User: The target is a bacterial protein of the polyketide cyclase / dehydrase and lipid transport family.

Target sequence: MTRRIATAIDIDAPAAAIWRVLVDFPAYPEWNPFIRRITGEAKVGARLEVTVQPVNRKPMTFKPTVRAADPGRELRWLGRVLLPGIFDGEHAFIIEPQTKGCRLRHEETFSGLLVPAFGAMLDDTTRSFAEVNAALKRRVEG

Starting minibinder: SVEAAIKELRKQYEELKQMILQYVKSAKVLRKVINVLKEQIKETKEALKKAKEEGKEENKAFIKIYKELIKQLKKLKAEMEAKLKEAEVAEAQ

Predicted structure:
């Protein structure tokens, strides 16, 4: 079972400026209303530790593995709860150059046997992603 | 180490339990969760049996992890069965 969250926002800034904010993991608590803590390296194969704070819910912590870390283009990681195929989340930030500025795509694909049980979480996460996107835009644009 | 892996496994089960408690409310969805847990217990028991039958020294760590996984899956299933009973009573009213 697979469900996809896809959000996007236009940011009036160069791709490099967006990338610098995305990989500055120690600064996330200063701006990111959803990803409250993230540690590790923005390097393919690195294990991260990520704490998310859904609205009106308890925080959750997981240890995803970086799947892509292409400067100015894409940051992607895959997290699994319990065993592979139970509940997996692949989180992606994709920076696409525009004529003016960039489009940031912010997406997550959920897959696994328990995904149908978590419809409300997916709805909450879509709203959280929109808030992250706006906060990133404000931080980058200044 | 095996002990660090077991500690991490217990953390993951607690996080999954909290996710279910926060987001899964209906008896219908709880039954689906319970069925997934039943199948995972069955699959892990098969993996445990296979690791024991091979008799390799390197399987000792895997055997310990599989035993702990089965324990945590059974514990979670029992908790979800209690939640299901509560949901069934509430929905009958």
């Amino acid at each position: 079972m697979t469900r996809r969250i896809a959000t996007a926002i236009d940011i009036d800034a160069p791709a490099a400026a967006i990338w610098r904010v995305l990989v500055d993991f120690p600064a996330y608590p200063e701006w990111n209303p959803f990803i409250r803590r993230i540690t590790g390296e923005a390097k393919v194969g690195a294990r991260l530790e990520v704490t998310v704070q859904p609205v009106n819910r308890k925080p959750m912590t997981f240890k995803p593995t970086v799947r892509a870390a292409d400067p100015g283009r894409e940051l992607r990681w895959l997290g699994r709860v319990l065993l592979p195929g139970i509940f997996d989340g692949e989180h992606a930030f994709i920076i696409e150059p525009q004529t003016k500025g960039c489009r940031l795509r912010h997406e997550e694909t959920f897959s696994g046997l328990l995904v149908p049980a978590f419809g409300a979480m997916l709805d909450d996460t879509t709203r959280s992603f929109a808030e992250v996107n706006a906060a990133l835009k404000r931080r980058v644009e200044g | 180490s095996v002990e660090a892996a077991i500690k991490e496994l217990r953390k993951q089960y607690e996080e999954l339990k909290q996710m279910i408690l926060q987001y899964v409310k209906s008896a219908k969805v709880l039954r689906k969760v319970i069925n997934v847990l039943k199948e995972q217990i069955k699959e892990t028991k098969e993996a445990l049996k296979k690791a024991k039958e091979e008799g390799k020294e390197e399987n000792k760590a895997f055997i310990k992890i599989y035993k702990e996984l089965i324990k945590q899956l059974k514990k979670l299933k029992a908790e979800m069965e209690a939640k299901l009973k509560e949901a069934e009573v509430a929905e009958a009213q």

Model: All structures and changes in binding described here are computational predictions, not experimental observations.

User: The first design makes the change Q40E on the binder's helix 2, where glutamine rests against target I86. How does it fare?

Model: It ranks worse than its parent, the best design so far, and the model cannot place it reliably on the target. A negative charge is probably costly beside a hydrophobic side chain like I86. Q40 stays.

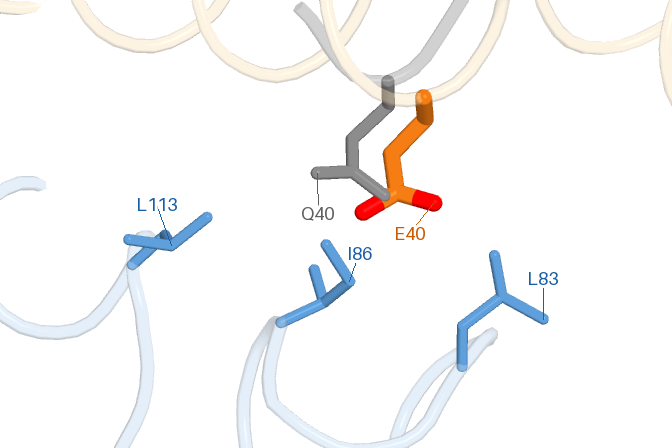
Q40E near target L83, I86 and L113, with the old side chain in gray, the new one in orange and target residues in blue. Each close-up shows one of several predicted models, with close polar atoms joined by dashes; a bond that most other predictions lack is treated as absent in the text.

User: On the binder's helix 1, Q12 only grazes target L82. What does Q12H do?

Model: The predicted effect is negative, so Q12 is kept. No convincing bound arrangement emerges, and glutamine's faint contact does not explain why.

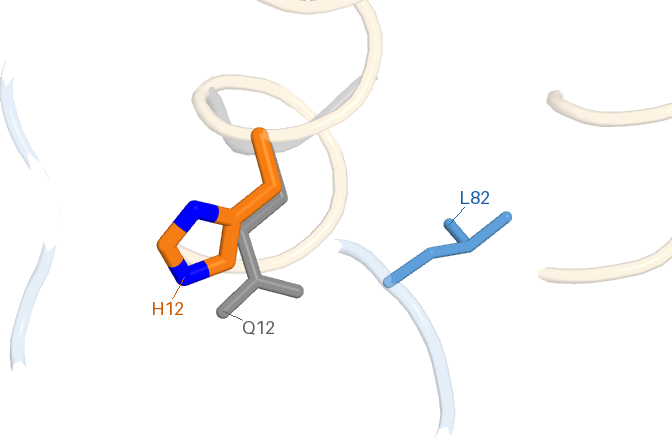
Q12H, overlaid on the parent's pose, beside target L82.

User: And Q12M, replacing the same light contact with target L82?

Model: It ranks about level with the parent and is not adopted. Methionine lies against target V81 and L82, but this extra hydrophobic contact brings no evident advantage.

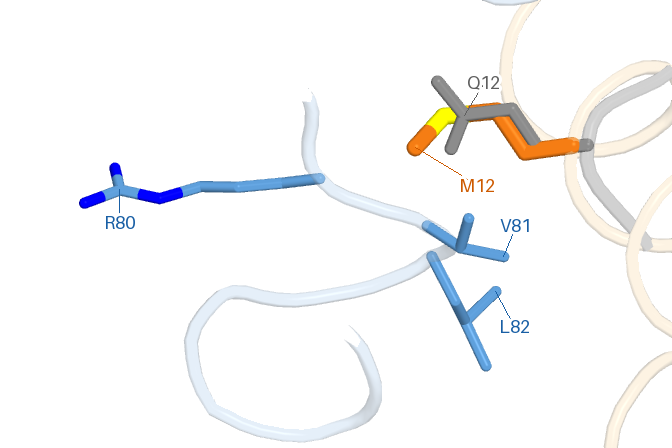
Q12M with target R80, V81 and L82.

User: Q18, also on helix 1, brushes target K58. What about Q18R?

Model: Predicted affinity is essentially unchanged, and Q18 remains. Arginine just reaches target P59, suggesting that the position is too peripheral for the added charge to matter.

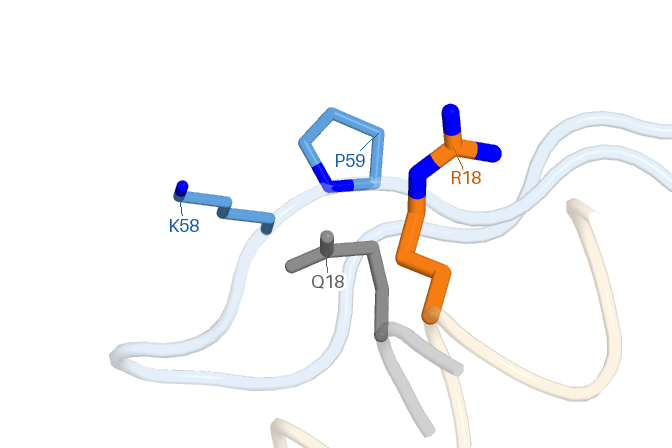
Q18R beside target K58 and P59.

User: Back at Q12, on the fringe of target L82, how does Q12T compare?

Model: The calculation has no real preference, so the parent stands. Threonine meets target V81 and hydrogen bonds to the backbone of L82, while binder Y23 gains contact with target M60. Added contacts do not necessarily improve a design.

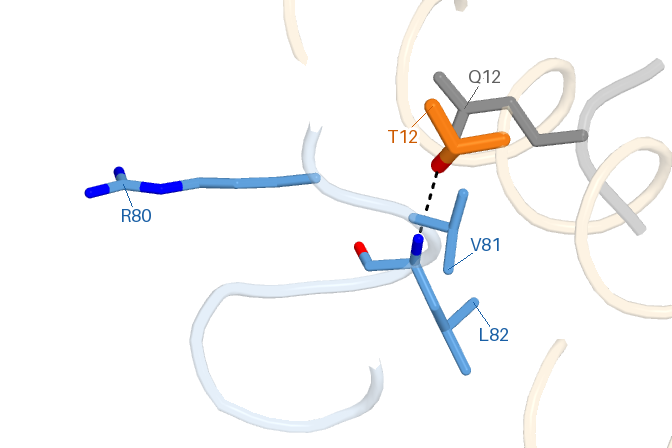
Q12T with target R80, V81 and L82.

User: V36 on helix 2 sits against target L113 and L114. What happens with V36E?

Model: This change is expected to reduce affinity and is dropped. The model finds no dependable complex, probably because glutamate would have to shed water against leucines that cannot compensate its charge.

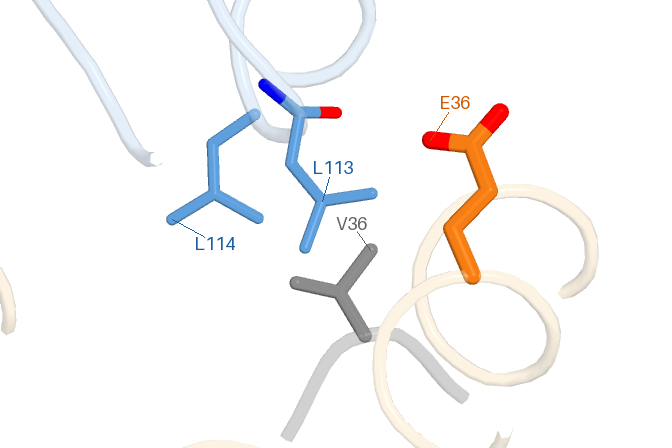
V36E with target L113 and L114.

User: The next design combines L16F and Y23F on helix 1. L16 touches target V81 and L114, while Y23 lies among target R57, F118, A120, M121 and D124. What is the result?

Model: The pair is disfavored, and neither change is kept. Its placement on the target is uncertain. A ring could crowd position 16, or the tyrosine hydroxyl could be missed, but this design cannot separate the two.

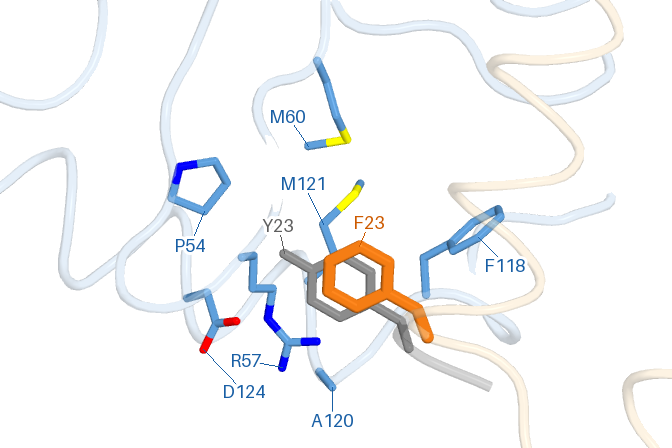
Y23F among target P54, R57, M60, F118, A120, M121 and D124.

User: What about I20R with Y23A? I20, on helix 1, contacts target F118, which is also among Y23's neighbors.

Model: The design ranks worse, leaving the parent in place. There is no reliable bound structure to inspect. Arginine brings charge to a hydrophobic patch and alanine removes a broadly contacting ring, so either could be responsible.

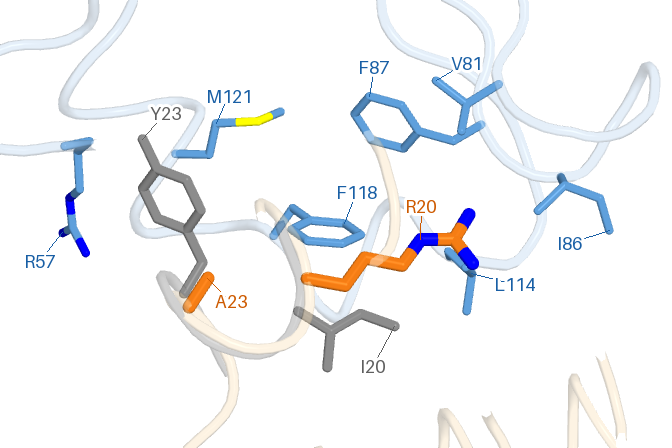
Y23A and I20R, overlaid on the parent's pose, with target R57, V81, I86, F87, L114, F118 and M121.

User: And Y23F alone, at that site between target R57, F118 and D124?

Model: Its predicted effect is negative, so Y23 stays. Removing just the hydroxyl leaves the model without a trustworthy complex. The site may need a polar group on the ring, plausibly to pair with target D124. Y23F could therefore account for the earlier result with L16F, whose own effect remains unknown.

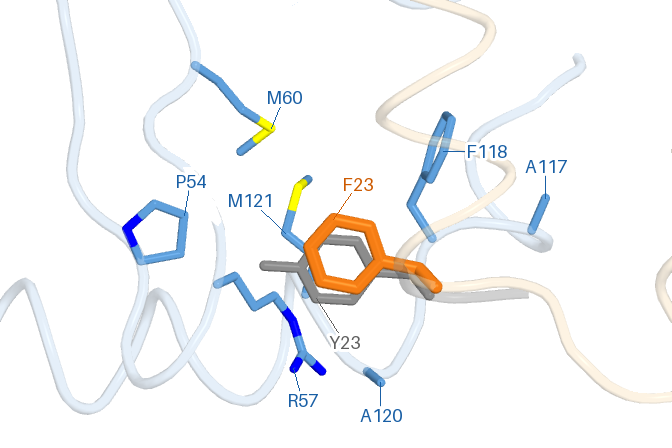
Y23F with target P54, R57, M60, A117, F118, A120 and M121.

User: Y13 on helix 1 leans on target L82. How does Y13I rank?

Model: It ranks better and becomes the parent. Isoleucine touches the same leucine, so the contacts alone do not explain the gain. A smaller aliphatic side chain may fit this spot more comfortably than a ring.

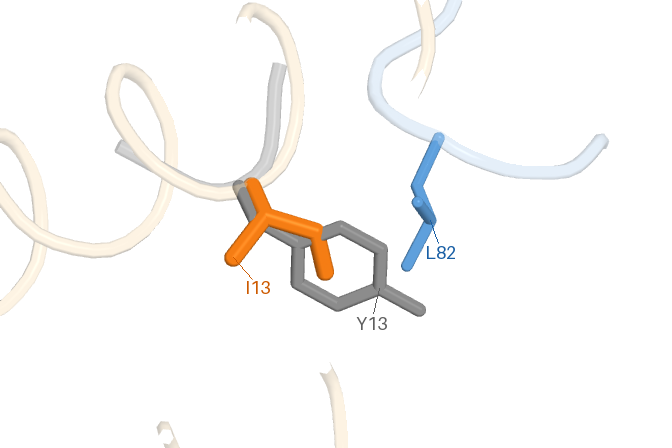
Y13I beside target L82.

User: With I13 in place, the next change is V29N on helix 2, where valine contacts target A117. What is predicted?

Model: It is strongly favored and is carried forward. Asparagine still meets target A117, and the differences lie elsewhere. Binder K32 now rests on target P116 and A117, and binder M19 reaches target V81, while binder L69 loses contact with target L82. Removing valine, which branches close to the backbone, may let the helices settle differently against the target.

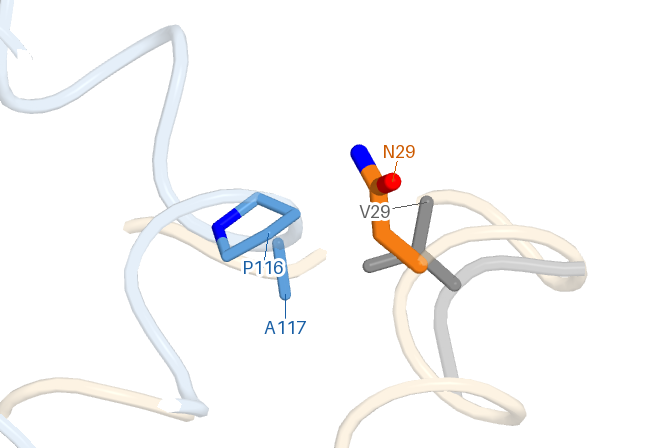
V29N with target P116 and A117.

User: M19 on helix 1 touches target M60, F62, V81, F87, F118 and M121. What does M19I do?

Model: It is expected to reduce affinity sharply, so M19 is retained. Isoleucine keeps target F62, F87 and F118 but loses M60, V81 and M121. The salt bridge from binder E8 to target K63 also goes, as does the contact of binder Y23 with target F118, although binder K32 gains a hydrogen bond to the target's P116 backbone. Methionine's long, flexible chain seems to fill this pocket in a way that a shorter, branched one cannot.

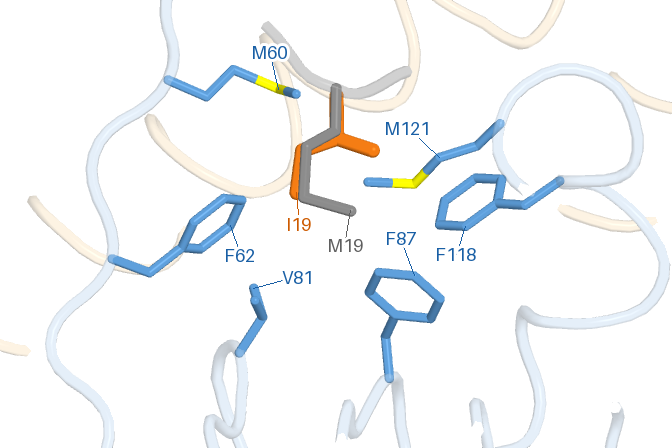
M19I among target M60, F62, V81, F87, F118 and M121.

User: L9 on helix 1 makes only glancing contact with target L82. What about L9K?

Model: The predicted effect is neutral, and L9 stays. Lysine skims target L82 and L83, and a hydrogen bond that binder Q12 makes to the L82 backbone in the parent is lost. The charge can probably remain in water at this edge of the interface.

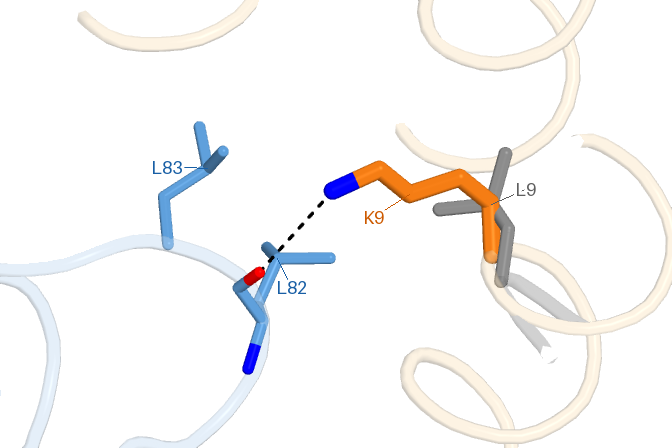
L9K near target L82 and L83.

User: K32 on helix 2 lies against target P116 and A117. How does K32I fare?

Model: This change is expected to enhance affinity, and it joins the parent. Isoleucine keeps both partners, though binder Q12 loses its packing against target L82. Proline and alanine offer lysine no charge to pair with, so a compact hydrophobic side chain plausibly suits them better.

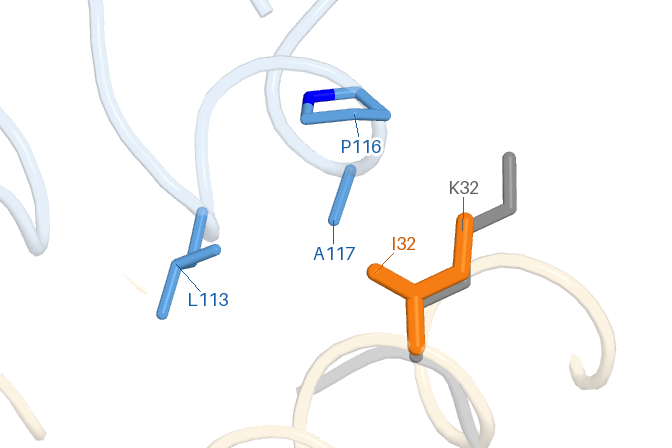
K32I with target L113, P116 and A117.

User: Binder Y23 now contacts target R57, M60, F118, A120 and M121, and both touches and hydrogen bonds to D124. What happens with Y23W?

Model: The two designs rank about equally, so tyrosine remains. Tryptophan keeps most of those contacts, adds target P54 and also hydrogen bonds to D124, while binder Q22 loses its packing against target K58. Tyrosine and tryptophan can both donate a hydrogen bond and phenylalanine cannot, which supports the idea that this site prefers an aromatic donor.

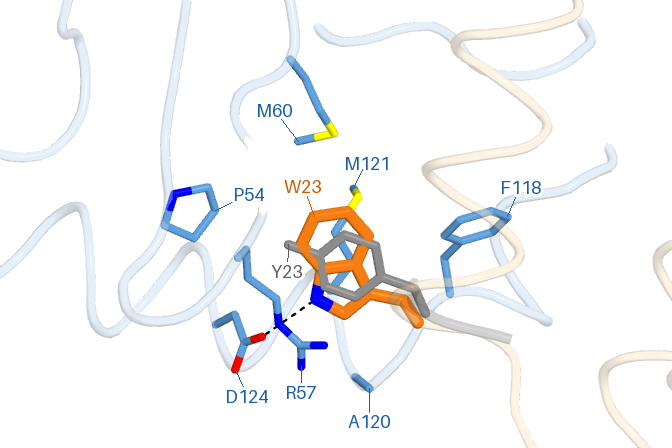
Y23W among target P54, R57, M60, F118, A120, M121 and D124.

User: Next come I20V and N29L together. I20 rests on target F118, and N29 on target A117. How do they compare with the parent?

Model: Little change in affinity is expected, and neither is adopted. V20 only grazes target F118, L29 only grazes target P116 and A117, and binder Q12 regains its packing against target L82. Unless the changes offset each other, position 29 does not require asparagine, and the earlier gain may owe more to removing valine.

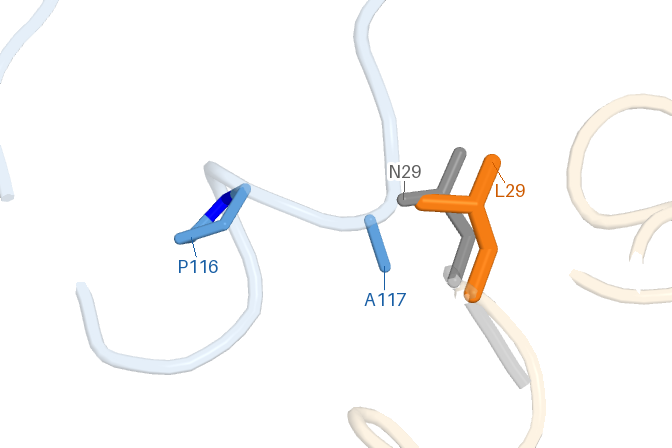
N29L beside target P116 and A117.

User: What about I13V with E15L, both on helix 1? I13 contacts target L82, while E15 just brushes target T61 in this parent.

Model: The calculation favors the pair, which becomes the new parent. L15 settles against target M60, F62 and V81, V13 keeps only a faint contact with target L82, and binder Q12 gains packing against that leucine. L15 may help by extending the hydrophobic cluster around binder M19, one helical turn away, but neither change is tested alone, so the credit cannot be assigned.

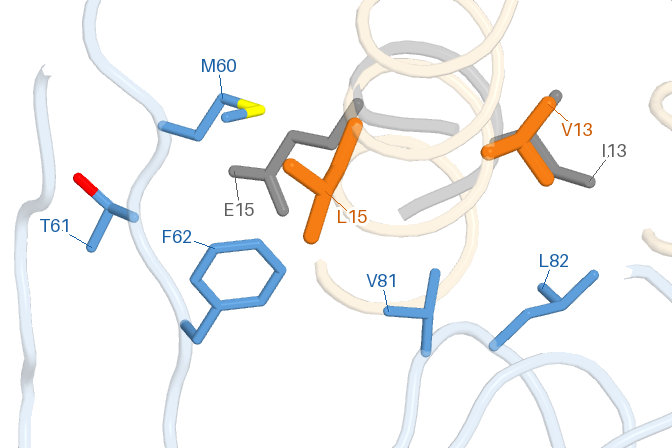
E15L and I13V with target M60, T61, F62, V81 and L82.

User: Another design pairs Q12Y with M19V. Q12 touches target L82 and hydrogen bonds to its backbone, and M19 sits among target F62, V81, F87, F118 and M121. What follows?

Model: It ranks far worse, and both changes are discarded. Y12 still touches target L82 but trades the backbone hydrogen bond for one to target R47. V19 retains only target F118. As with M19I, binder E8 loses its salt bridge to target K63 and binder Y23 loses target F118. That resemblance suggests an underfilled pocket, though Q12Y may contribute.

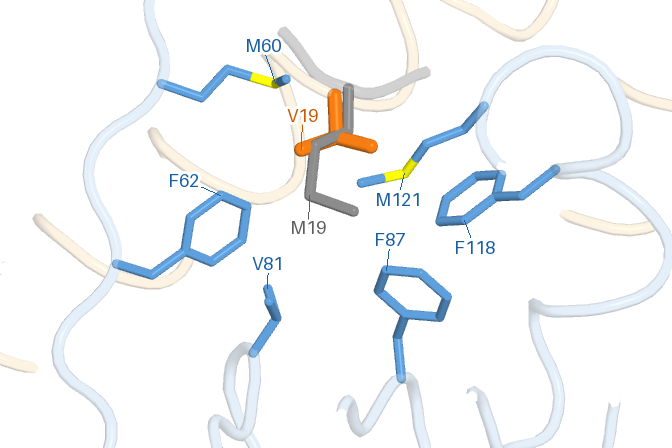
M19V among target M60, F62, V81, F87, F118 and M121.

User: And I20T, where isoleucine lies against target F118?

Model: It is neither favored nor disfavored, so I20 stays. Threonine hardly reaches F118, binder L16 loses target V81, and binder V24, in the loop after helix 1, loses target A117. Close packing at position 20 appears to matter less than at position 19.

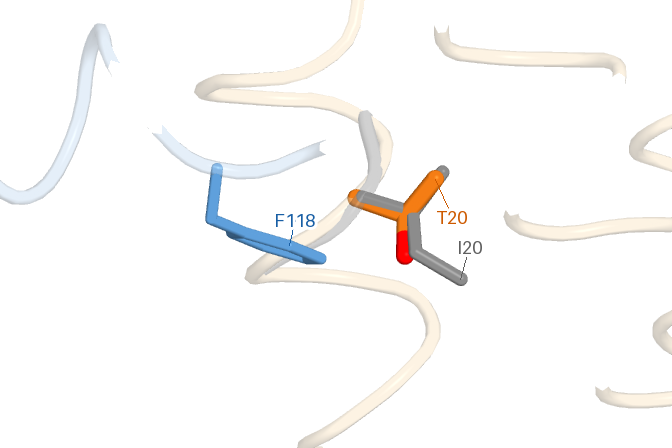
I20T beside target F118.

User: Which design is best overall?

Model: It is the parent formed by adding I13V and E15L. Relative to the start, it carries Y13V, E15L, V29N and K32I and ranks far better, with a confidently predicted interface.

Its sequence is: SVEAAIKELRKQVELLKQMILQYVKSAKNLRIVINVLKEQIKETKEALKKAKEEGKEENKAFIKIYKELIKQLKKLKAEMEAKLKEAEVAEAQ

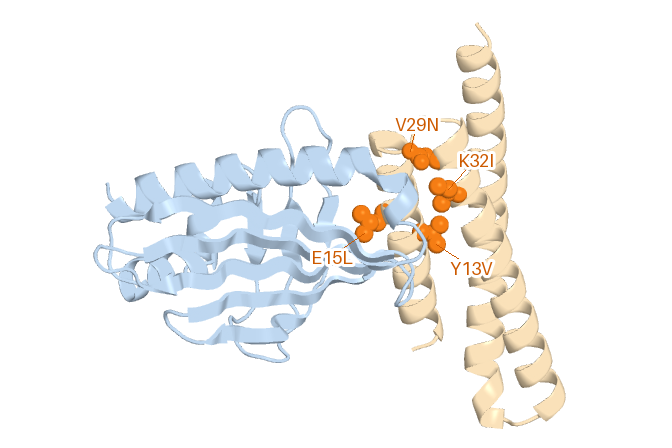
The whole final complex, with the target in pale blue, the binder in pale orange and the side chains that differ from the start as orange spheres.

User: What does this target want from a binder?

Model: The predictions favor a hydrophobic face on helix 1, centered on a long, flexible M19 that reaches target F62, V81, F87, F118 and M121, with L15 and L16 alongside. At binder position 23 they favor an aromatic hydrogen bond donor, tyrosine or tryptophan, facing target D124. At position 13 a smaller aliphatic residue is preferred to tyrosine.

On helix 2, the favored design has N29 in place of valine beside target A117, and a hydrophobic I32 against target P116 and A117. Binder V33 and V36 cover target L114, with V36 also on L113, and an uncharged Q40 meets target I86. Polar links complete the modelled interface, from binder E8 to target K63, from binder Q12 to the target's L82 backbone, and from binder Q22 to target R57 and K58, although E8 and Q22 are never varied.

Binder positions 9 and 18 tolerate a positive charge, position 20 a smaller side chain, and position 12 methionine or threonine. The predictions argue against short, branched residues at 19, phenylalanine at 23, histidine at 12, and glutamate at 36 or 40, where the target's surface is hydrophobic.